The binder covered a broad surface of a Streptomyces tyrosine-type recombinase/integrase, spanning several helices and the loops near them. That surface mixed small and aromatic side chains with many arginines, lysines and histidines.

Target sequence: MSKIYDDKRNTPPQQAELRRMIGNERFAPYASKWLTRQRHYAQGSVRAVNQVLNSLVFPALASRRMHSFTSTVVEDFIMSMDERSVGLASQQNAFDILRKILLDARRRGGIVEDPISGVIPPEYIPRKITIPTVDEINALKEVGSAELGVIINLMSGSGLRNGEAYAANTERMVADDVYRITEQIDGVSRKPARLKHRKHGEFRETPMPESVRDSLLRFVKDHGVDANGYLLRTQRSPHWAHTTLQYQWGAAKKRAGITKPLTAYSLRHFFASNCLCSGIPVTDVAEWMGHKDINMTFKIYRHLMPASIGRAAKLLNKGL

Starting binder, a 63-residue minibinder: PREFRRLFSRYDDDERVRYFARLYDDYDNNPDIVYDILFYFLYDDGDDEQKLLARQIIDDLER

Backbone model:
């Protein structure tokens, strides 16, 4: 009696039938159901995902049964977008959505083997970056607000992101030469938030040059901090937003007479360039800039690293 | 491209979507600043939704 019931329980035919039903479902109905389960997507994001599915994915894959997806099918799909002259950014969006749907079906038993295994994803790499000179950075600090000066110093000198610089705080100056990055201000909502891709309480540390440290202390002396130790605020808000930075940066650029295509983000490019030109290993730069994947730092900045076979041979010979 | 801007204008129901729509509208006046913000979301601080929207805008602008 118990063995017969145990054998029935150890062979769950309801699960096996469910897996066959999932595997037999066509991609378009499956994708639509999958999308309804994404509770974290805003309504506008759901519509944007549907546009990618309808314009790029469904024309090739809508009628394909889930169990028939293989890495070859995925590679052929990527090639079809390339043949249609779809831009790499849109190809990356289509691939990322397809991958999520296929791995969901695999996790639920509808696809047996990993359909993404060994597939090289399409990846958009940004255009060549523009690096500000020291003179341009100094000119911007000279004509800009004291608040903009804090952001310029933290981003160019210590490698903070925009939102991390908005969260500039005296309690984060944890040593004479170390700034601890624990949070950001969300540049849209103006609210404190944990670091992106980090758990609560996670942080990173970055070098704080003496000139950066001194500039922060001068700001505190001249302008004070709020009740929580934050340096930056506006007349109407306790925190900066991206729009605050956009207006301040644009005004400073115009007053400094800078016509070069410099952006506030170029300040992080300057930090990376300064580190790499000074011989700091790219692994340290990636850590300090908060890149989880060292390959990201390498792909963005590899042209700044002096690399040639002839130069490498000379360096290696010194160690022999 | 124009379809992406129309999507934003019809279904703008949170601050992040409206912010991306304003970036698209501001492109002709501030192209370098718009790209800086798009790259910021792509490579530094974007969640999956922000990256999706940033890539759609970039591809549309570069066509």
């Amino acid at each position: 009696m118990s063995k017969i019931y145990d054998d029935k329980r150890n062979t769950p035919p309801q699960q096996a039938e469910l897996r066959r039903m999932i595997g037999n479902e066509r991609f378009a109905p499956y994708a639509s159901k999958w999308l309804t389960r994404q509770r974290h997507y805003a309504q506008g994001s759901v519509r944007a995902v549907n546009q990618v599915l309808n314009s790029l994915v469904f024309p090739a894959l809508a009628s394909r049964r889930m169990h028939s997806f293989t890495s070859t099918v995925v590679e052929d799909f990527i090639m079809s977008m390339d043949e249609r002259s779809v831009g790499l950014a849109s190809q990356q969006n289509a691939f990322d959505i397809l991958r999520k749907i296929l791995l969901d079906a695999r996790r639920r038993g509808g696809i047996v083997e990993d359909p993404i295994s060994g597939v090289i994803p399409p990846e958009y790499i940004p255009r060549k970056i523009t690096i500000p000179t020291v003179d341009e950075i100094n000119a911007l600090k000279e004509v800009g607000s004291a608040e903009l000066g804090v952001i310029i110093n933290l981003m160019s000198g210590s490698g903070l992101r925009n939102g991390e610089a908005y969260a500039a705080n005296t309690e984060r100056m944890v040593a004479d030469d170390v700034y601890r990055i624990t949070e950001q201000i969300d540049g849209v909502s103006r609210k404190p938030a944990r670091l992106k891709h980090r758990k609560h309480g996670e942080f990173r540390e970055t070098p704080m040059p003496e000139s950066v440290r001194d500039s922060l202390l001068r700001f505190v002396k001249d302008h004070g901090v709020d009740a929580n130790g934050y340096l930056l605020r506006t007349q109407r808000s306790p925190h900066w937003a991206h729009t605050t930075l956009q207006y301040q940066w644009g005004a400073a650029k115009k007053r400094a007479g800078i016509t070069k295509p410099l952006t506030a983000y170029s300040l992080r490019h300057f930090f990376a360039s300064n580190c790499l030109c000074s011989g700091i290993p790219v692994t340290d730069v990636a850590e300090w800039m908060g890149h989880k994947d060292i390959n990201m730092t390498f792909k963005i900045y590899r042209h700044l690293m002096p690399a040639s076979i002839g130069r490498a041979a000379k360096l290696l010979n010194k160690g022999l | 491209p124009r379809e992406f801007r129309r999507l934003f204008s019809r279904y703008d129901d949170d601050e992040r979507v409206r912010y991306f729509a304003r970036l698209y509208d501001d492109y002709d006046n501030n192209p370098d600043i718009v790209y800086d913000i798009l790259f910021y979301f792509l490579y530094d601080d974007g969640d999956d939704e922000q990256k999706l929207l940033a890539r759609q805008i970039i591809d549309d602008l570069e066509r």

All structures and binding effects here were computed, and none was measured in a laboratory. Each step made substitutions in the baseline, the best binder up to that point.

## Step 1: D32E+I33W

In the binder's third helix, D32 lay against the target's T263 and I33 against its Q246. D32E+I33W was expected to raise affinity greatly, and became the baseline.

E32 shifted to the target's P261, while W33 spread across H242, L245, Q246 and A264 and hydrogen-bonded to Q246. The larger ring plausibly covered surface that isoleucine could not reach, though this step alone could not divide the credit.

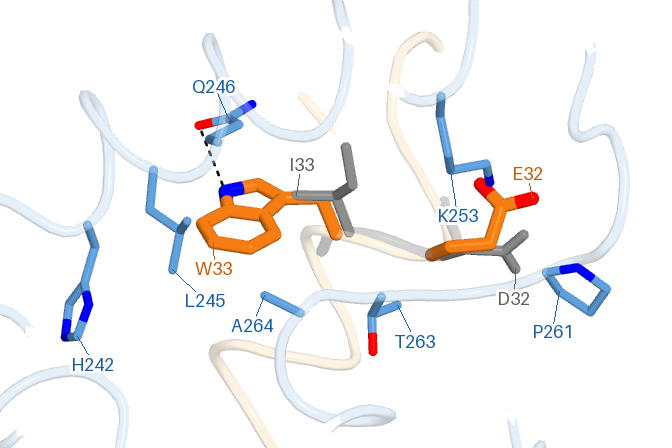
D32E+I33W near the target's H242, Q246 and P261, with old side chains gray, new ones orange and target residues blue. In every panel, a dashed line is a polar contact in that particular model; a bond that most other predictions lack is treated as absent in the text.

## Step 2: Q56M

Q56, in the binder's fourth helix, touched the target's A48 and hydrogen-bonded to its backbone and to Q51. What Q56M did, in the model, was boost binding, so it was kept.

M56 retained only the contact with A48. A nonpolar side chain may have suited that alanine better, since burying a polar amide carries a cost that hydrogen bonds do not always repay.

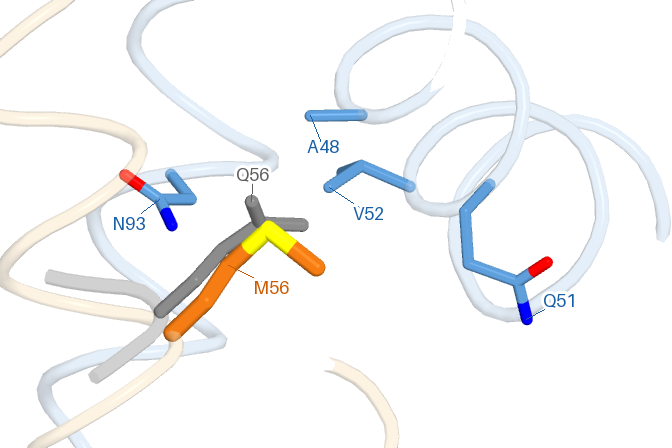
Q56M beside the target's A48, Q51, V52 and N93.

## Step 3: L52S

On the same helix, L52 nestled against the target's A48 and N93, with a backbone hydrogen bond to N93. Against the baseline, L52S was predicted to be far worse, and was dropped.

Serine preserved the backbone bond but lost both packing contacts, suggesting that leucine's nonpolar bulk was what mattered.

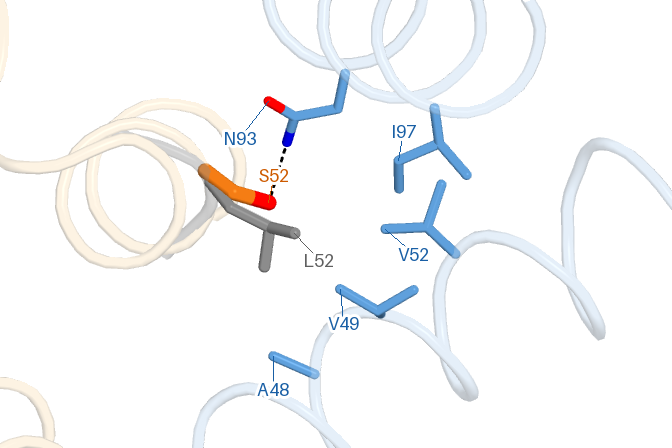
L52S among the target's A48, V49, N93 and I97.

## Step 4: Q50D

Q50, also in the fourth helix, only grazed the target's K196. Relative to the baseline, Q50D made a better predicted binder, and it was carried forward.

D50 formed a salt bridge with K196, so turning a neutral neighbor into an opposite charge probably helped. Elsewhere, the binder's G46 and E49 gained hydrogen bonds, while its E32 lost a salt bridge to the target's K253.

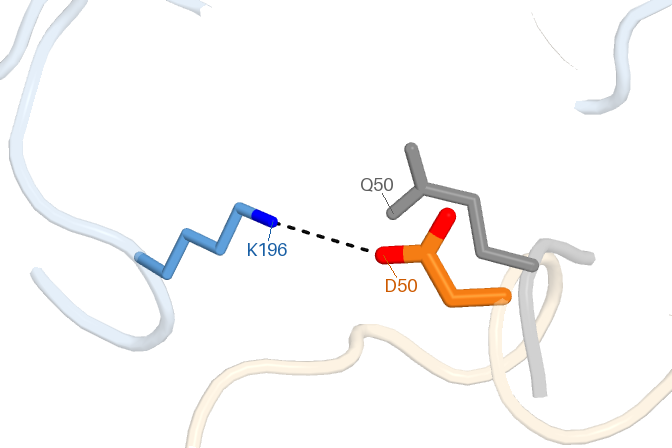
Q50D next to the target's K196.

## Step 5: E15A+E32A

E15, in the binder's second helix, touched the target's V188, and E32 touched its P261. The E15A+E32A variant looked neither better nor worse in the prediction, so the baseline stood.

A15 had no lasting contact, and A32 merely brushed the target's T263. Apparently neither glutamate contributed much.

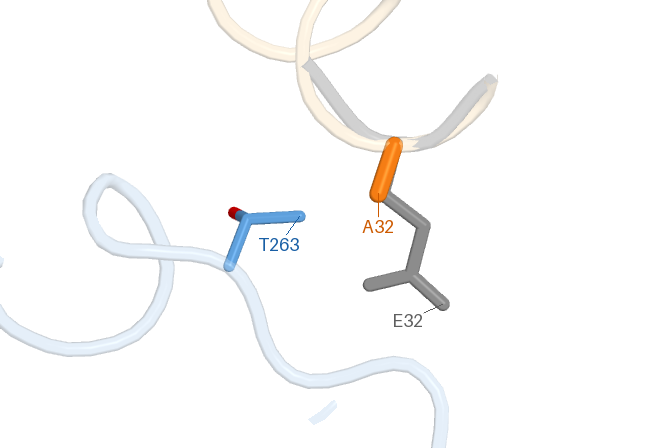
E32A near the target's T263, with the old binder laid onto the new pose.

## Step 6: D14L

From a binder loop, D14 rested on the target's G44 and hydrogen-bonded to its backbone. D14L was likely a major setback for predicted binding, and was discarded.

L14 touched the target's Q43 instead. G44 sits near the start of a helix, where exposed backbone NH groups welcome an aspartate, and leucine has no side-chain acceptor to offer them.

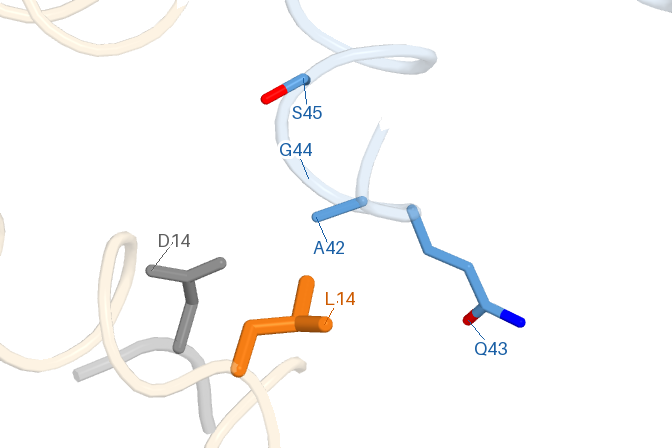
D14L beside the target's A42, Q43, G44 and S45.

## Step 7: R2K+L52K

The binder's R2 had no steady target partner, while L52 sat against the target's A48 and N93. R2K+L52K was expected to lower affinity sharply, and was rejected.

K2 remained out of contact. K52 reached the target's V49, N93 and I97, but brought a positive charge close to K100. Repulsion in a partly nonpolar site was the likelier culprit, although the two substitutions were not separated.

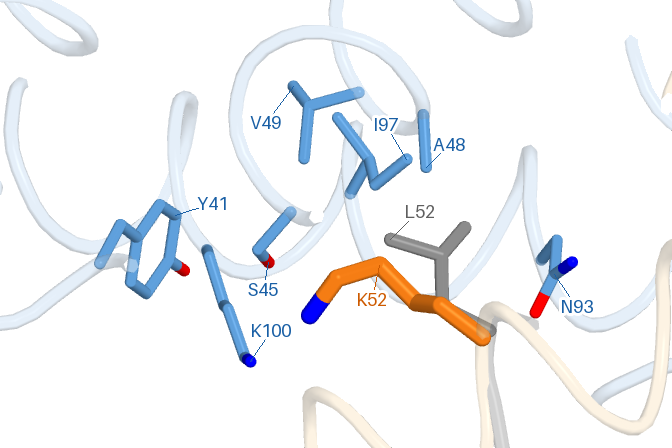
L52K among the target's V49, N93, I97 and K100.

## Step 8: R6G

R6, in the binder's first helix, made only glancing contact with the target's Q51. What R6G did, basically, was leave predicted binding as it was, and it was not adopted.

G6 had no persistent contact, and the neighboring L7 picked up the target's R47. The arginine seemed dispensable.

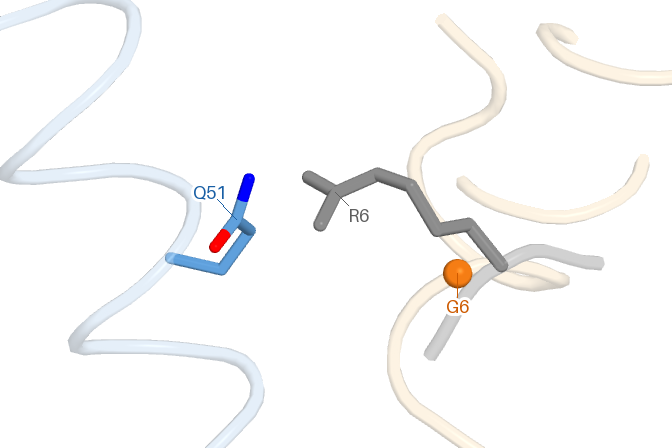
R6G near the target's Q51.

## Step 9: E32D

E32D restored the binder's original residue where E32 touched the target's P261. The computed comparison with the baseline came out about even, so E32 stayed.

D32 touched P261 too. With aspartate, glutamate and alanine all tolerated here, the gain in step 1 most likely came from W33.

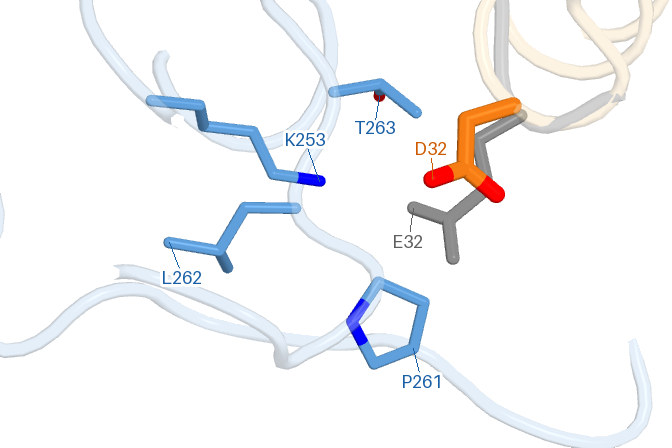
E32D near the target's P261 and T263, with the old binder laid onto the new pose.

## Step 10: D12E+P31A

The binder's loop residue D12 formed a salt bridge with the target's R47, whereas P31, in the third helix, had no regular partner. Relative to the baseline, D12E+P31A made a much poorer predicted binder, and was set aside.

Neither new residue held a target contact. The binder's D13 took over the bridge to R47, and its L7 and F8 lost their packing. The longer glutamate may have rearranged the loop, or removing proline may have altered the fold.

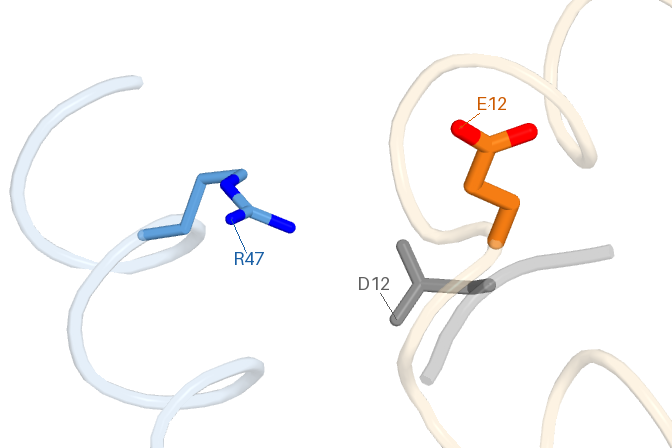
D12E beside the target's R47.

## Step 11: Y40F

Y40, in the binder's third helix, leaned on the target's N162 and Y265. The Y40F variant looked equivalent to the baseline in the model, and was not kept.

F40 made the same contacts, so the hydroxyl appeared unnecessary. The bridge from the binder's D12 to the target's R47 also vanished without a clear penalty, a warning against blaming step 10 on that bridge alone.

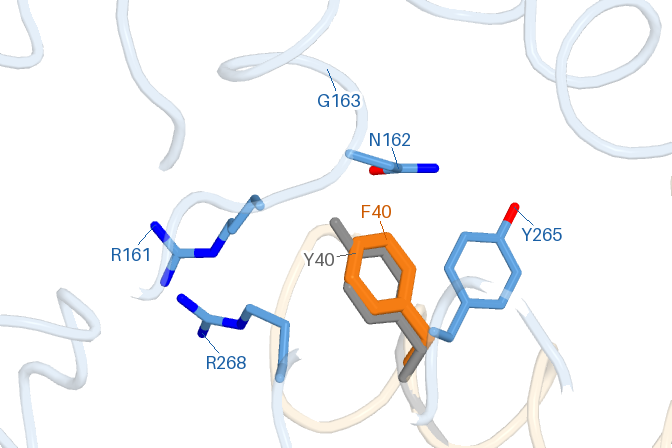
Y40F beside the target's N162 and Y265.

## Step 12: D14R

D14R again replaced the binder aspartate that hydrogen-bonded to the backbone of the target's G44. It was likely a large step backward for computed binding, and D14 remained.

Like leucine, arginine touched the target's Q43 and lost the G44 bond, and it also placed a positive charge near R47. Both results pointed to a need for a short hydrogen-bond acceptor.

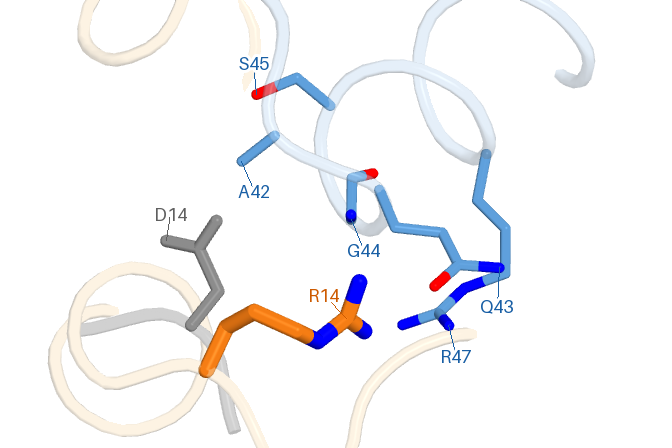
D14R near the target's Q43, G44 and R47.

## Step 13: Y19I

Y19, in the binder's second helix, lay against the target's V188 and H242. Y19I was expected to leave affinity intact, and the baseline was unchanged.

I19 had no steady contact, and the binder's D45 lost its salt bridge to the target's R161. The contacts did not explain why these losses cost so little.

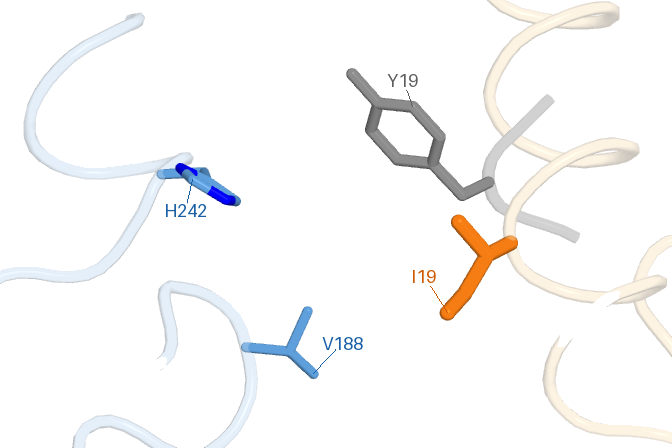
Y19I near the target's V188 and H242.

## Step 14: D14N+R55F

The binder's D14 held the target's G44. R55, in the fourth helix, lay along the target's A89, Q92 and N93, hydrogen-bonding to N93 and forming a salt bridge with D96. What D14N+R55F did in the prediction was reduce binding severely, and it was dropped.

The variant could not be placed reliably on the target, so its contacts were unknown. Phenylalanine cannot reproduce arginine's polar bonds, and asparagine lacks aspartate's charge; either change could have been responsible.

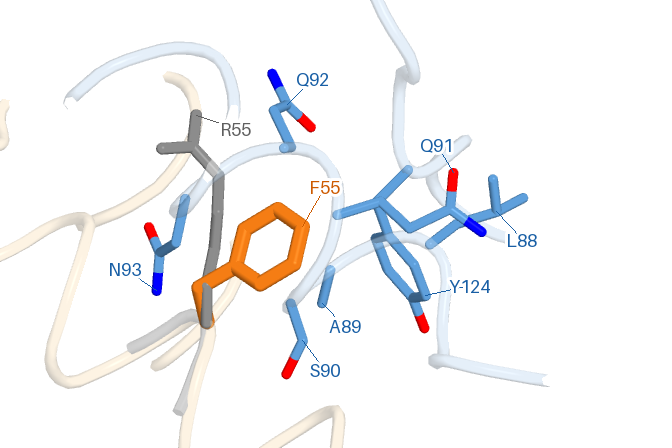
R55F near the target's A89, Q92 and N93, with the variant laid onto the earlier design's pose.

## Step 15: L53E

L53, in the binder's fourth helix, only skimmed the target's A48. Compared with the baseline, L53E was computed to be much worse, and was left behind.

E53 made slight contact with the target's G44 and A48, while the binder's D14 and V17 lost their packing on G44. The leucine may have supported that part of the binder, a role its own target contacts would not reveal.

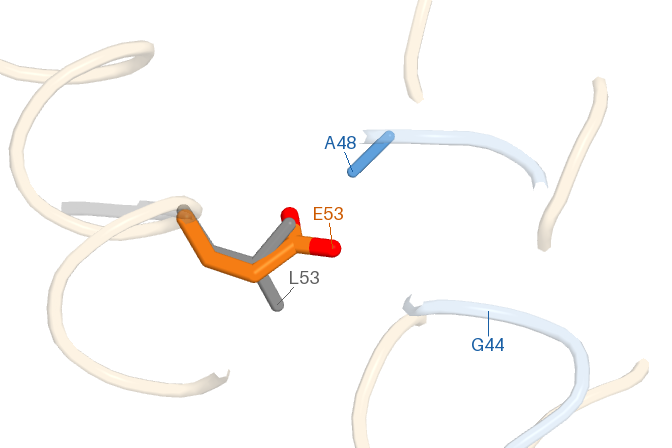
L53E near the target's G44 and A48.

## Step 16: F39E+Y40D

In the binder's third helix, F39 rested on the target's Y124, P126 and R127, and Y40 on its N162 and Y265. Relative to the baseline, F39E+Y40D made a better predicted binder, and both substitutions were kept.

E39 retained those three contacts, adding a salt bridge with R127 and hydrogen bonds to Y124 and the R127 backbone. D40 still touched the target's Y265 and hydrogen-bonded to T263. Acids probably suited this basic, polar region, though neither was tested alone.

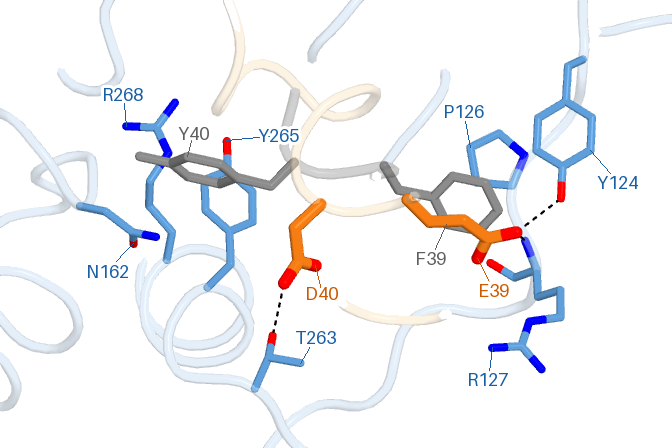
F39E+Y40D among the target's Y124, R127, T263 and Y265.

## What the target wants

The best design carried D32E+I33W+F39E+Y40D+Q50D+Q56M. It was predicted to bind far better than the starting binder, with a confidently modelled interface.

Final sequence: PREFRRLFSRYDDDERVRYFARLYDDYDNNPEWVYDILEDFLYDDGDDEDKLLARMIIDDLER

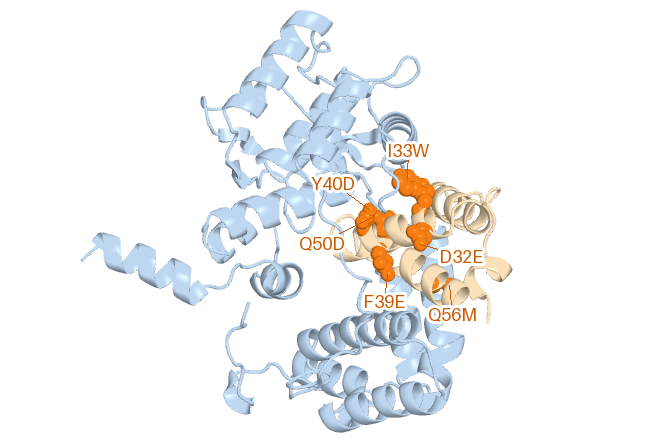
The final complex, with the target pale blue, the binder pale orange and side chains that differ from the start as orange spheres.

The predictions favored nonpolar bulk at three binder positions: tryptophan at 33 against the target's Q246, leucine at 52 against A48 and N93, and methionine at 56 over A48. They also favored acids, namely aspartate at 14 for the target's G44 backbone and the E39 and D40 pair facing R127 and T263. Aspartate at 50 was preferred too, although its bridge to K196 was not among the final contacts.

The final model also tied the binder's D44 to the target's R161 and R268, D48 to K100, and R55 to D96, though none was tested individually. Binder positions 6, 15, 19 and 32 tolerated the substitutions tried.

The predictions argued against shrinking L52, replacing D14 with leucine or arginine, putting an acid at 53 and, less certainly, bringing positive charge near the target's R47 or K100.